# Fitting a small binder to a MarR family regulator

A protein surface that mixes charged side chains with nonpolar ones poses a chemical problem: a partner must cover the greasy parts without stripping water from polar groups that it cannot then satisfy. The target here, a MarR family transcriptional regulator from Bacillota, presented such a surface, with glutamates, an aspartate and an arginine lying close to methionine, proline and tyrosine. Everything said below about structures and binding comes from computed predictions, with no measurement behind it.

Target sequence: MHSQQELARFREIIRLLGKNINFFDKFGASCCGISASQWQVIWEIGSAGEISLNEVAALLNLDSSTMSRAINNLAAQDVVQRQTDPVDRRYVKIHLTPKGMDFYRRMEEMIERYYGTVLYSIPADKRNQVTESLELLLKALQENKCC

Starting binder, 94 residues: SIHFLMNVFRGDYFVKFYEKDGEIKAFAYNSKEGTQYTFRIKGDSIVVKEIGEPREREVSFDDLDEEEREMVEIWREHEPEVRERFERVLELLR

In silico complex, binder last:
């Protein structure tokens, strides 16, 4: 019916959402000596608890050598610890140290506080509608991945 | 694949609930001791693995140490909400 205008509005909303919800840009500059890219690595490791180097690399779309250097830098700061898998030495498992967990926990608190603020800015009777609409959007994006 | 369910911040404990392989699991960090675990509840037991250690152990609710008791308490306190979110994740994955 009004598909040209509808598509244009949808496209612009998606663009603005992407610009506004980038956690790592928002939090990367707020703490001592940790870049936005390092926060992204810390967040992925913390979210998994324990994860292989290859898995983190895949999640961040980085090759293994670039990821290994990033992990080495964080290990030198006592933020992460790596260990060789006892069954297959090619697999390197990574977890956060207590120092790294303190960074991760603080980031999680800030993320939840921020999204709490955003959620509570939405009228209470519309919050479920917004969440359901986002779930539909997510499903549509997952079913139609760009090649 | 791992799906986030809920974070809990309670005293010295940070606990993250997640879905993995169709099950509810949790990660726990005790900031006072610097210890980290993954765990799940199985009937009347906690199945727990310390991060960095190779083996998992199953501990009956009658035999819990202090950290295991705290993890079980946090799990029990939040289980209704965690299970509701878990069911929504399963629906999304279908």
């Amino acid at each position: 019916m009004h598909s040209q205008q509808e598509l244009a509005r949808f496209r612009e909303i998606i663009r603005l959402l992407g610009k506004n919800i980038n956690f790592f840009d928002k939090f990367g500059a707020s703490c001592c000596g940790i870049s936005a890219s390092q926060w992204q690595v810390i967040w992925e490791i913390g979210s998994a608890g324990e994860i292989s180097l290859n898995e983190v690399a895949a999640l961040l779309n980085l090759d293994s050598s670039t990821m290994s250097r990033a992990i080495n830098n964080l290990a030198a700061q006592d933020v992460v610890q790596r260990q060789t898998d006892p069954v297959d030495r090619r697999y390197v498992k990574i977890h956060l140290t207590p120092k790294g967990m303190d960074f991760y926990r603080r980031m999680e608190e800030m993320i939840e506080r921020y999204y709490g603020t955003v959620l509570y800015s939405i009228p209470a009777d519309k919050r479920n509608q917004v969440t359901e609409s986002l779930e539909l959007l997510l499903k549509a994006l997952q079913e139609n991945k760009c090649c | 694949s791992i799906h986030f369910l809920m974070n809990v911040f309670r005293g010295d404990y940070f606990v993250k609930f997640y879905e993995k392989d169709g099950e509810i699991k949790a990660f726990a960090y005790n900031s006072k001791e610097g210890t980290q675990y993954t765990f799940r509840i199985k009937g009347d037991s906690i199945v727990v693995k310390e991060i960095g250690e190779p083996r998992e152990r199953e501990v009956s609710f009658d035999d819990l140490d202090e950290e295991e008791r705290e993890m079980v308490e946090i799990w029990r306190e939040h289980e209704p909400e965690v299970r509701e979110r878990f069911e929504r994740v399963l629906e999304l994955l279908r």

In the starting model, the binder met the target mainly through its β-strands. Binder residues Asn7, Phe9, Phe14 and Tyr29 lay along the target helix that runs from Pro98 past Glu112, while binder residues Lys16, Phe27, Lys49 and Ile51 reached the target's Ser47 to Glu50 segment. Each mutant was made from the running best, initially this starting design, and compared with it. All changes were in the binder.

## The first strand and the target's glutamates

Asn7Val lowered computed binding. On the binder's first strand, Asn7 had donated hydrogen bonds to the target's Glu108 and Glu112 and rested against the latter. Valine, which has no polar side-chain group, only grazed the two glutamates. A hydrogen bond gained between binder Lys16 and target Ser47 apparently did not make up the loss, and the mutant was set aside.

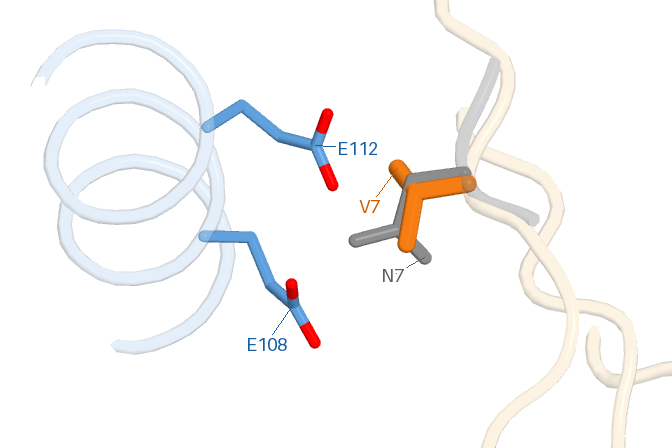
Asn7Val beside target Glu108 and Glu112, with the old side chain gray, the new one orange and the target's residues blue. Only one of the repeated predictions is pictured each time, with dashes for its possible hydrogen bonds; the discussion ignores those that don't recur across predictions.

Asn7Asp underperformed severely in silico, and the binder could no longer be placed reliably on the target. Aspartate has nearly the shape of asparagine, but replaces its hydrogen-bond donor with a negative charge, which the two target glutamates would probably repel. Both substitutions suggested that a donor mattered here, and Asn7 stayed.

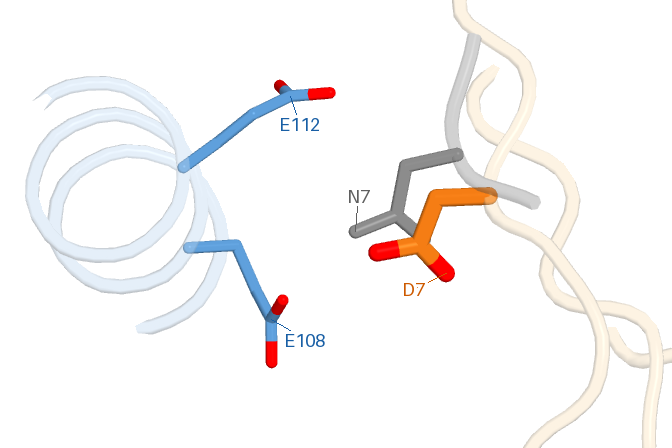
Asn7Asp with target Glu108 and Glu112.

## The sheet and the target's Pro98 region

Tyr13Gln + Gly34Lys left predicted affinity about where it was. Tyr13, on the second strand, had made no lasting contact, and glutamine merely brushed target Arg105. On the fourth strand, lysine turned glycine's faint touch on target Pro98 into packing and formed a salt bridge with target Asp102. The binder's Gly11 backbone also bonded to target Arg105, and its Tyr29 settled against Asp102. These additions brought no net benefit, perhaps because exposed polar groups are already well served by water, and neither change was kept.

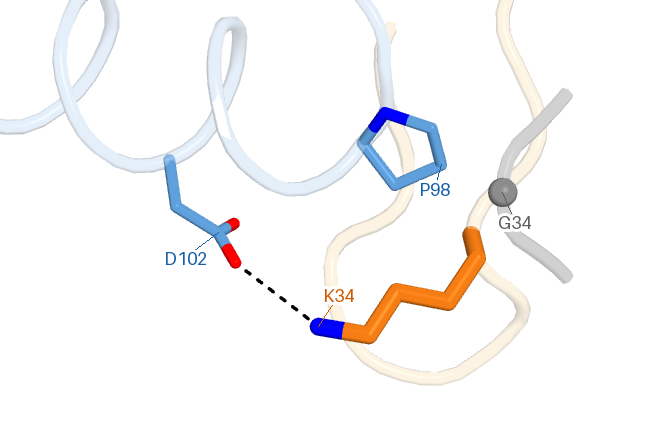
Gly34Lys with target Pro98 and Asp102.

With Gln36Leu + Gly52His, computed binding fell sharply. Gln36, on the fourth strand, had hydrogen-bonded to the backbone of target Leu96 while lying against target Met101; leucine preserved only the packing. At loop position 52, where glycine had skimmed target Glu50, Gln83 and His95, the histidine residue made a backbone hydrogen bond to Gln83. The lost glutamine bond was a plausible cause, as was the loss of glycine's flexibility, but the pair could not separate them. Both were discarded.

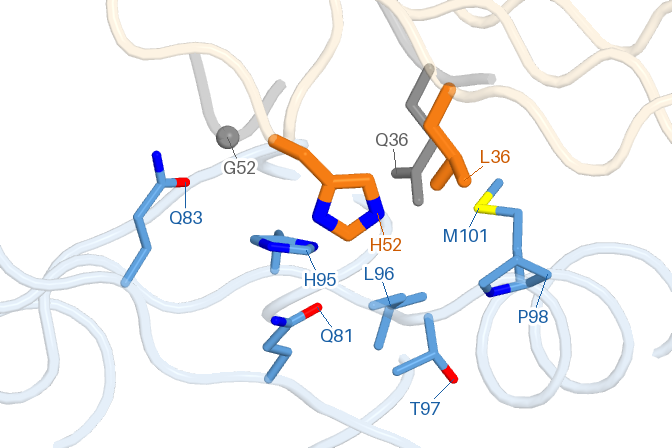
Gln36Leu + Gly52His with target Gln81, Gln83, His95, Leu96, Thr97, Pro98 and Met101.

Arg10Asp + Phe27Asn outperformed the running best in silico and replaced it. Position 10, on the first strand, had no persistent contact with either side chain. On the third strand, Phe27 had covered target Gly49 and Met101, whereas asparagine only brushed target Ser47, Ala48 and Gly49. Binder Tyr29 gained packing against target Asp102, but it had also done so in unsuccessful mutants. The contacts thus offered no clear explanation, and neither change could be credited alone.

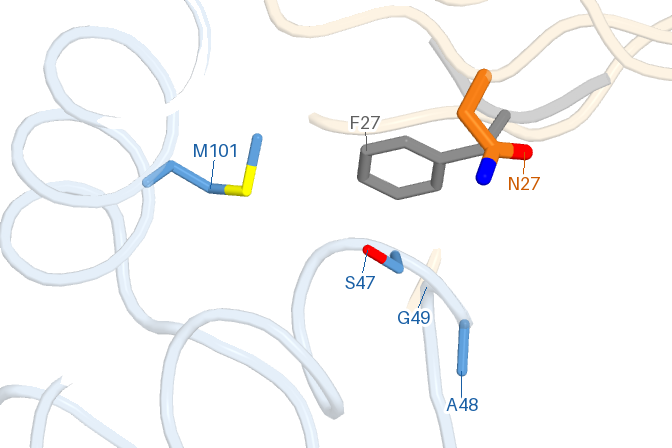
Phe27Asn with target Ser47, Ala48, Gly49 and Met101.

Tyr29Phe gave a lower predicted affinity. This third-strand ring still lay against target Pro98, Met101 and Asp102, but without its hydroxyl it lost hydrogen bonds to the Pro98 backbone and to Asp102. A new backbone bond from binder Arg94 to target Lys139 did not compensate. Since the packing survived, the hydroxyl was the likely source of the difference, and tyrosine was retained.

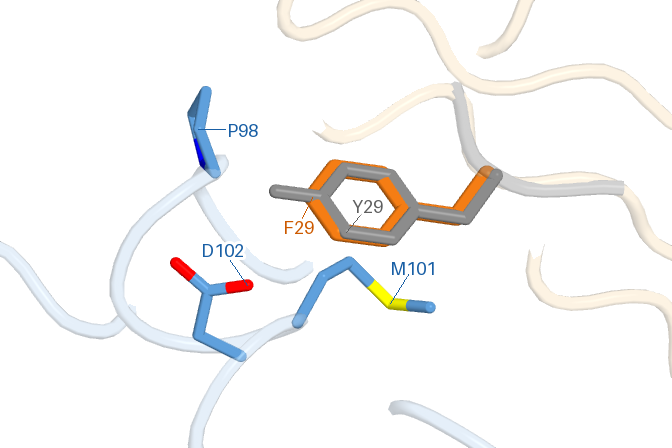
Tyr29Phe with target Pro98, Met101 and Asp102.

## The binder's helix and the edges of the site

Leu92Arg sent computed binding steeply down and was rejected. Near the end of the binder's helix, leucine had only just reached target Glu135. Arginine came loosely alongside Glu135 and target Asn128 without forming a salt bridge, and binder Tyr29 lost its packing against target Asp102. These small differences did not explain so large a drop, although a nearby opposite charge was evidently no guarantee of an ion pair.

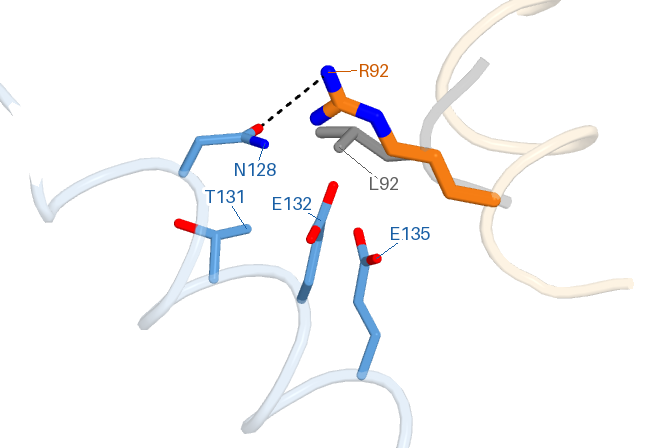
Leu92Arg with target Asn128, Thr131, Glu132 and Glu135.

Lys16Arg also underperformed by a wide margin in silico. In the running best, this second-strand lysine had bonded to the backbone of target Ser47. Arginine bonded to the backbones of target Gly46, Ser47 and Ala48 and pressed against the latter two, but the binder moved on the target. Although binder Leu5 gained contact with target Glu108, binder Asn7 lost its bond to that glutamate, and binder Phe9 left target Arg105 and Glu109. The larger side chain appeared to gain local bonds at the expense of the wider fit, so lysine stayed.

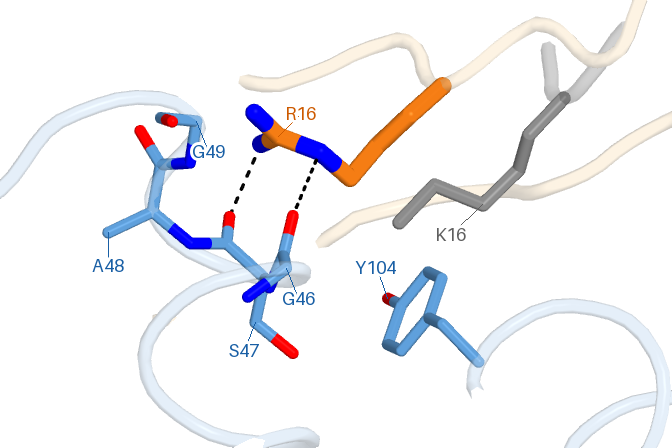
Lys16Arg with target Gly46, Ser47, Ala48, Gly49 and Tyr104.

For Gly34Ile + Ile51Glu, predicted affinity was much lower, and no dependable binding arrangement emerged. Gly34 had sat just within reach of target Pro98, while Ile51, in a binder loop, had rested on target Gly49 and His95. Glutamate would bring a negative charge close to target Glu50, and a branched isoleucine might crowd Pro98, although lysine had been accommodated there. Either change could have been responsible, and neither was carried forward.

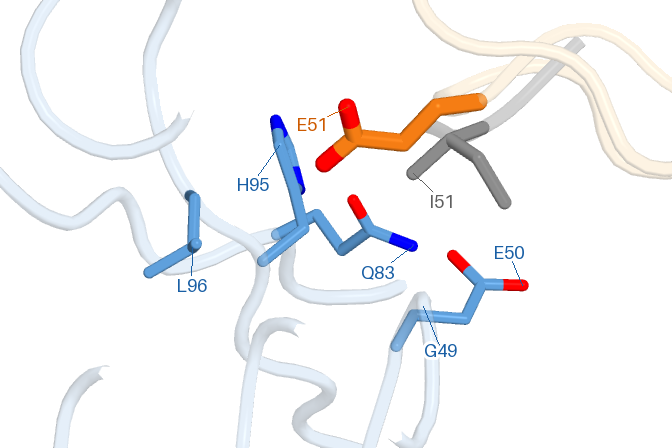
Ile51Glu, with the variant laid onto the earlier design's pose, beside target Gly49, Glu50, Gln83, His95 and Leu96.

## The aromatic rings against the target helix

Phe9His + Gly52Glu cut computed binding heavily, leaving the binder's position uncertain. Phe9, on the first strand, had lain across target Arg105, Glu108 and Glu109, whose side chains offer nonpolar methylene groups beneath their charged tips. Histidine is smaller and more polar, and probably covered these less well. Glutamate at 52, meanwhile, put an acid where glycine's backbone had bonded to the acidic target residue Glu50. The pair was dropped with the individual effects unresolved.

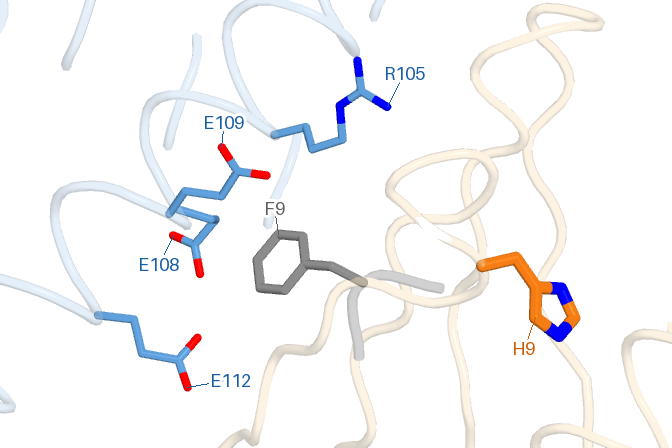
Phe9His, with the variant laid onto the earlier design's pose, beside target Arg105, Glu108, Glu109 and Glu112.

Phe14Ala drastically underperformed in silico, again without a trustworthy model of the complex. From the second strand, Phe14 had nestled among target Met101, Tyr104, Arg105 and Glu108. A methyl group could not fill that space, and because this was the only change, the result suggested that the ring was a central anchor. Phenylalanine remained.

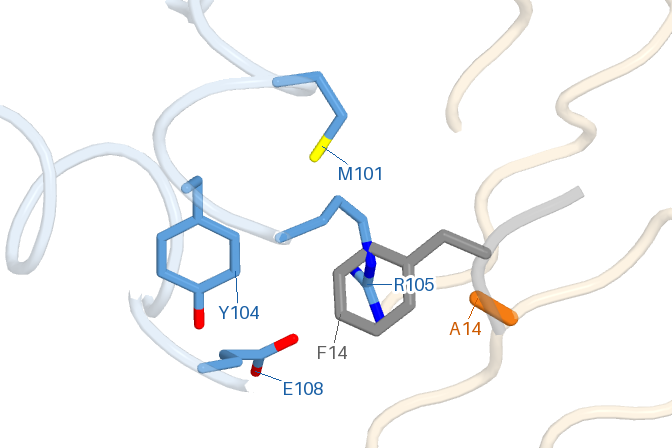
Phe14Ala with target Met101, Tyr104, Arg105 and Glu108.

## The amino terminus and the outer charges

Ile2Arg raised predicted affinity, and this mutant became the running best. Isoleucine, in the binder's amino-terminal loop, had made no consistent contact. Arginine lay against target Ala48 and hydrogen-bonded to its backbone, while binder Lys16 gained packing against target Tyr104. Carbonyl groups near the end of a helix often lack partners within it, which may explain why a long donor suited this spot.

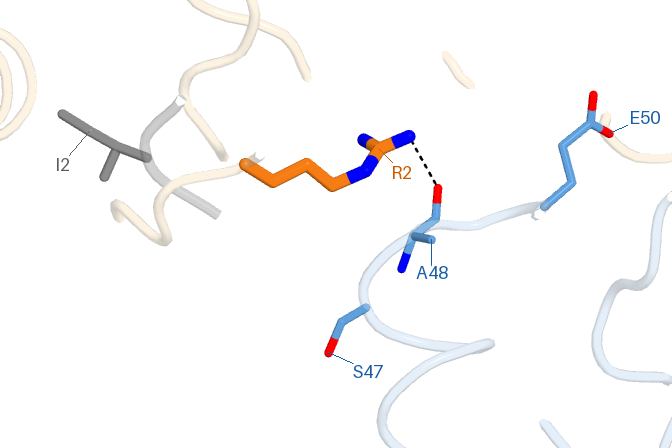
Ile2Arg, with the old binder laid onto the new pose, beside target Ser47, Ala48 and Glu50.

Arg88Tyr made no appreciable difference to computed binding. On the binder's helix, a salt bridge to target Glu135 gave way to a hydrogen bond and packing with the same residue, and binder Leu92 came against target Leu138. The exchange seemed roughly even, and the change was not adopted.

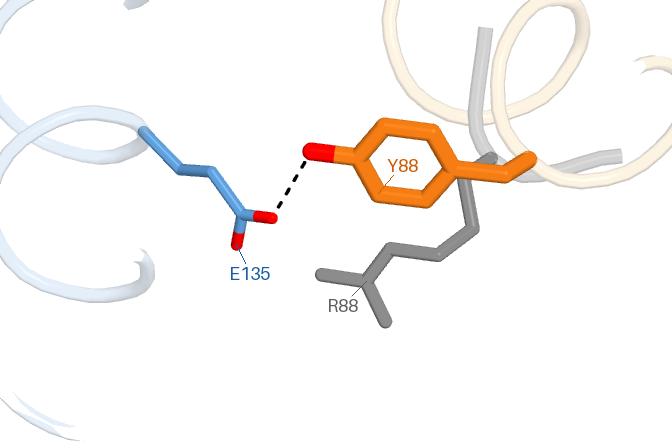
Arg88Tyr with target Glu135.

Lys49Arg + Arg88Lys performed on a par with the running best in silico. On the fifth strand, arginine maintained the salt bridge that lysine had made with target Glu50. Lysine at 88, however, no longer engaged target Glu135. Together with the preceding mutant, this suggested that the Glu135 salt bridge contributed little. The running best stood.

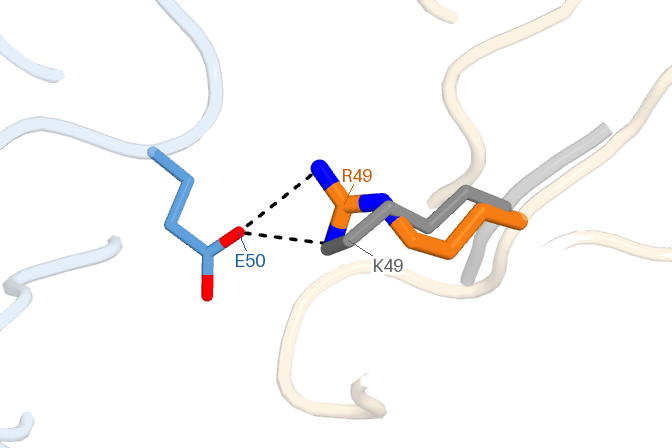
Lys49Arg with target Glu50.

After Arg2Met, predicted affinity was far lower. Methionine is long and flexible but cannot donate a side-chain hydrogen bond, and it lost hold of target Ala48. Elsewhere, binder Asn7 lost packing with target Glu112, binder Lys16 with target Tyr104, and binder Tyr29 lost its bond to the target's Pro98 backbone. Since neither isoleucine nor methionine had engaged the target, arginine's polar tip probably mattered, and it was kept.

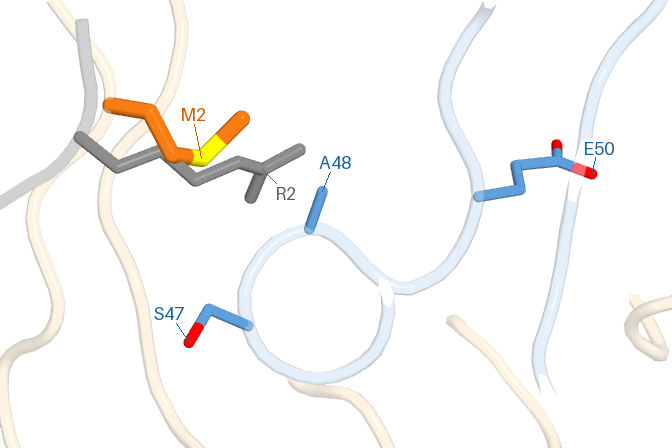
Arg2Met with target Ser47, Ala48 and Glu50.

## The outlying helix surface and the center of the interface

Arg85Asn increased computed binding and was taken into the running best. Neither side chain at this position on the binder's helix made a lasting contact with the target, so the contacts did not account for the gain. An indirect effect on the binder's conformation or charge was possible but unproven.

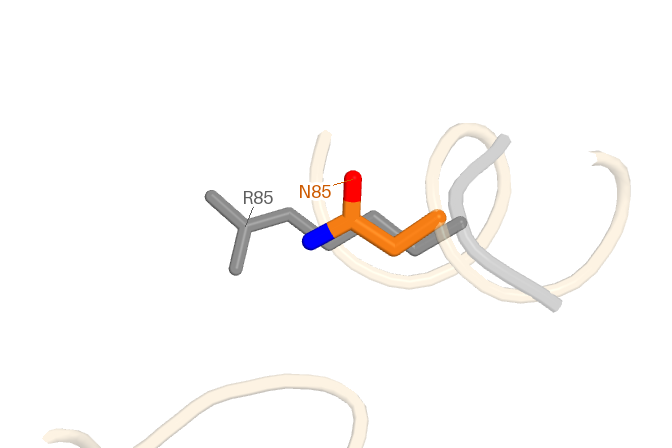
Arg85Asn, with no target residue close enough to be drawn.

Phe14Tyr lowered predicted affinity greatly and was not kept. The ring stayed against target Tyr104, Arg105 and Glu108 and added a hydrogen bond to Glu108, but lost contact with target Met101. Binder Asn27 gained a bond to the target's Ser47 backbone, while binder Lys16 and Tyr29 lost packing against target Tyr104 and Asp102, respectively. Accommodating the hydroxyl probably drew the ring away from Met101. As with alanine, the position seemed to require phenylalanine's particular nonpolar fit.

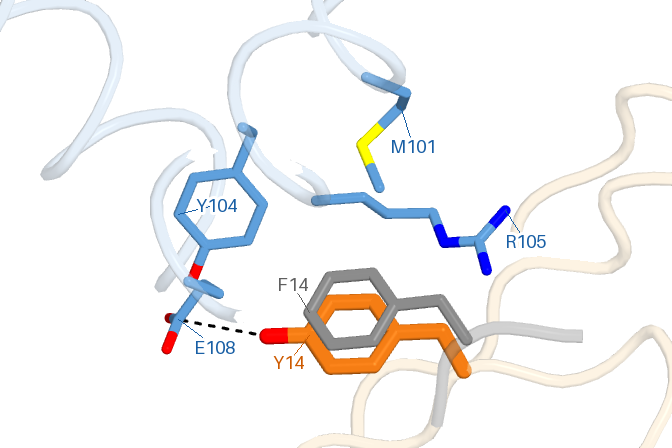
Phe14Tyr with target Met101, Tyr104, Arg105 and Glu108.

## What the target asked of a binder

The best design overall carried Ile2Arg + Arg10Asp + Phe27Asn + Arg85Asn. It far outperformed the starting design in silico, and its interface was predicted with confidence.

Final binder: SRHFLMNVFDGDYFVKFYEKDGEIKANAYNSKEGTQYTFRIKGDSIVVKEIGEPREREVSFDDLDEEEREMVEIWREHEPEVRENFERVLELLR

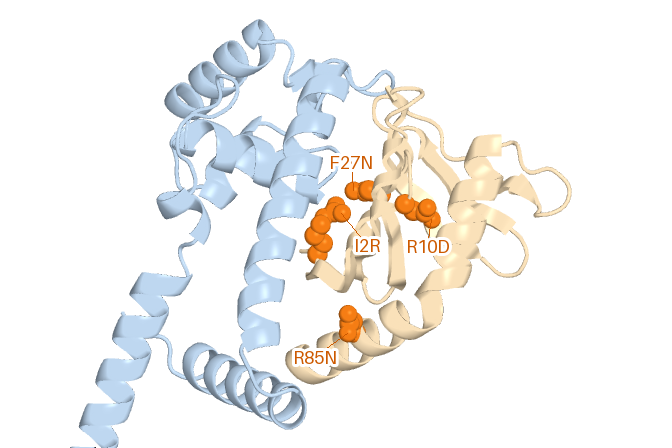
The whole final complex, with the target pale blue, the binder pale orange and the side chains that differ from the start shown as orange spheres.

The predictions favored a nonpolar center surrounded by well-placed hydrogen-bond donors. Binder position 14 called for phenylalanine against target Met101, Tyr104, Arg105 and Glu108. Around it, the models preferred asparagine at 7 for the target's Glu108 and Glu112, tyrosine at 29 for its Pro98 and Asp102, arginine at 2 for its Ala48 backbone, and lysine at 16, which in the final model touched its Ser47, Tyr104 and Glu108.

Binder Phe9, Gln36 and Ile51 also carried the modelled interface, although they were changed only in pairs and their individual importance remained uncertain. Either lysine or arginine at binder position 49 paired with target Glu50, and position 88 tolerated some variety.

The predictions argued against placing acids beside the target's glutamates, removing donors at binder positions 2, 7 and 29, shrinking or hydroxylating the ring at 14, and putting arginine at 16 or 92. Above all, they disfavored extra hydrogen bonds that came at the cost of the existing fit along the target helix.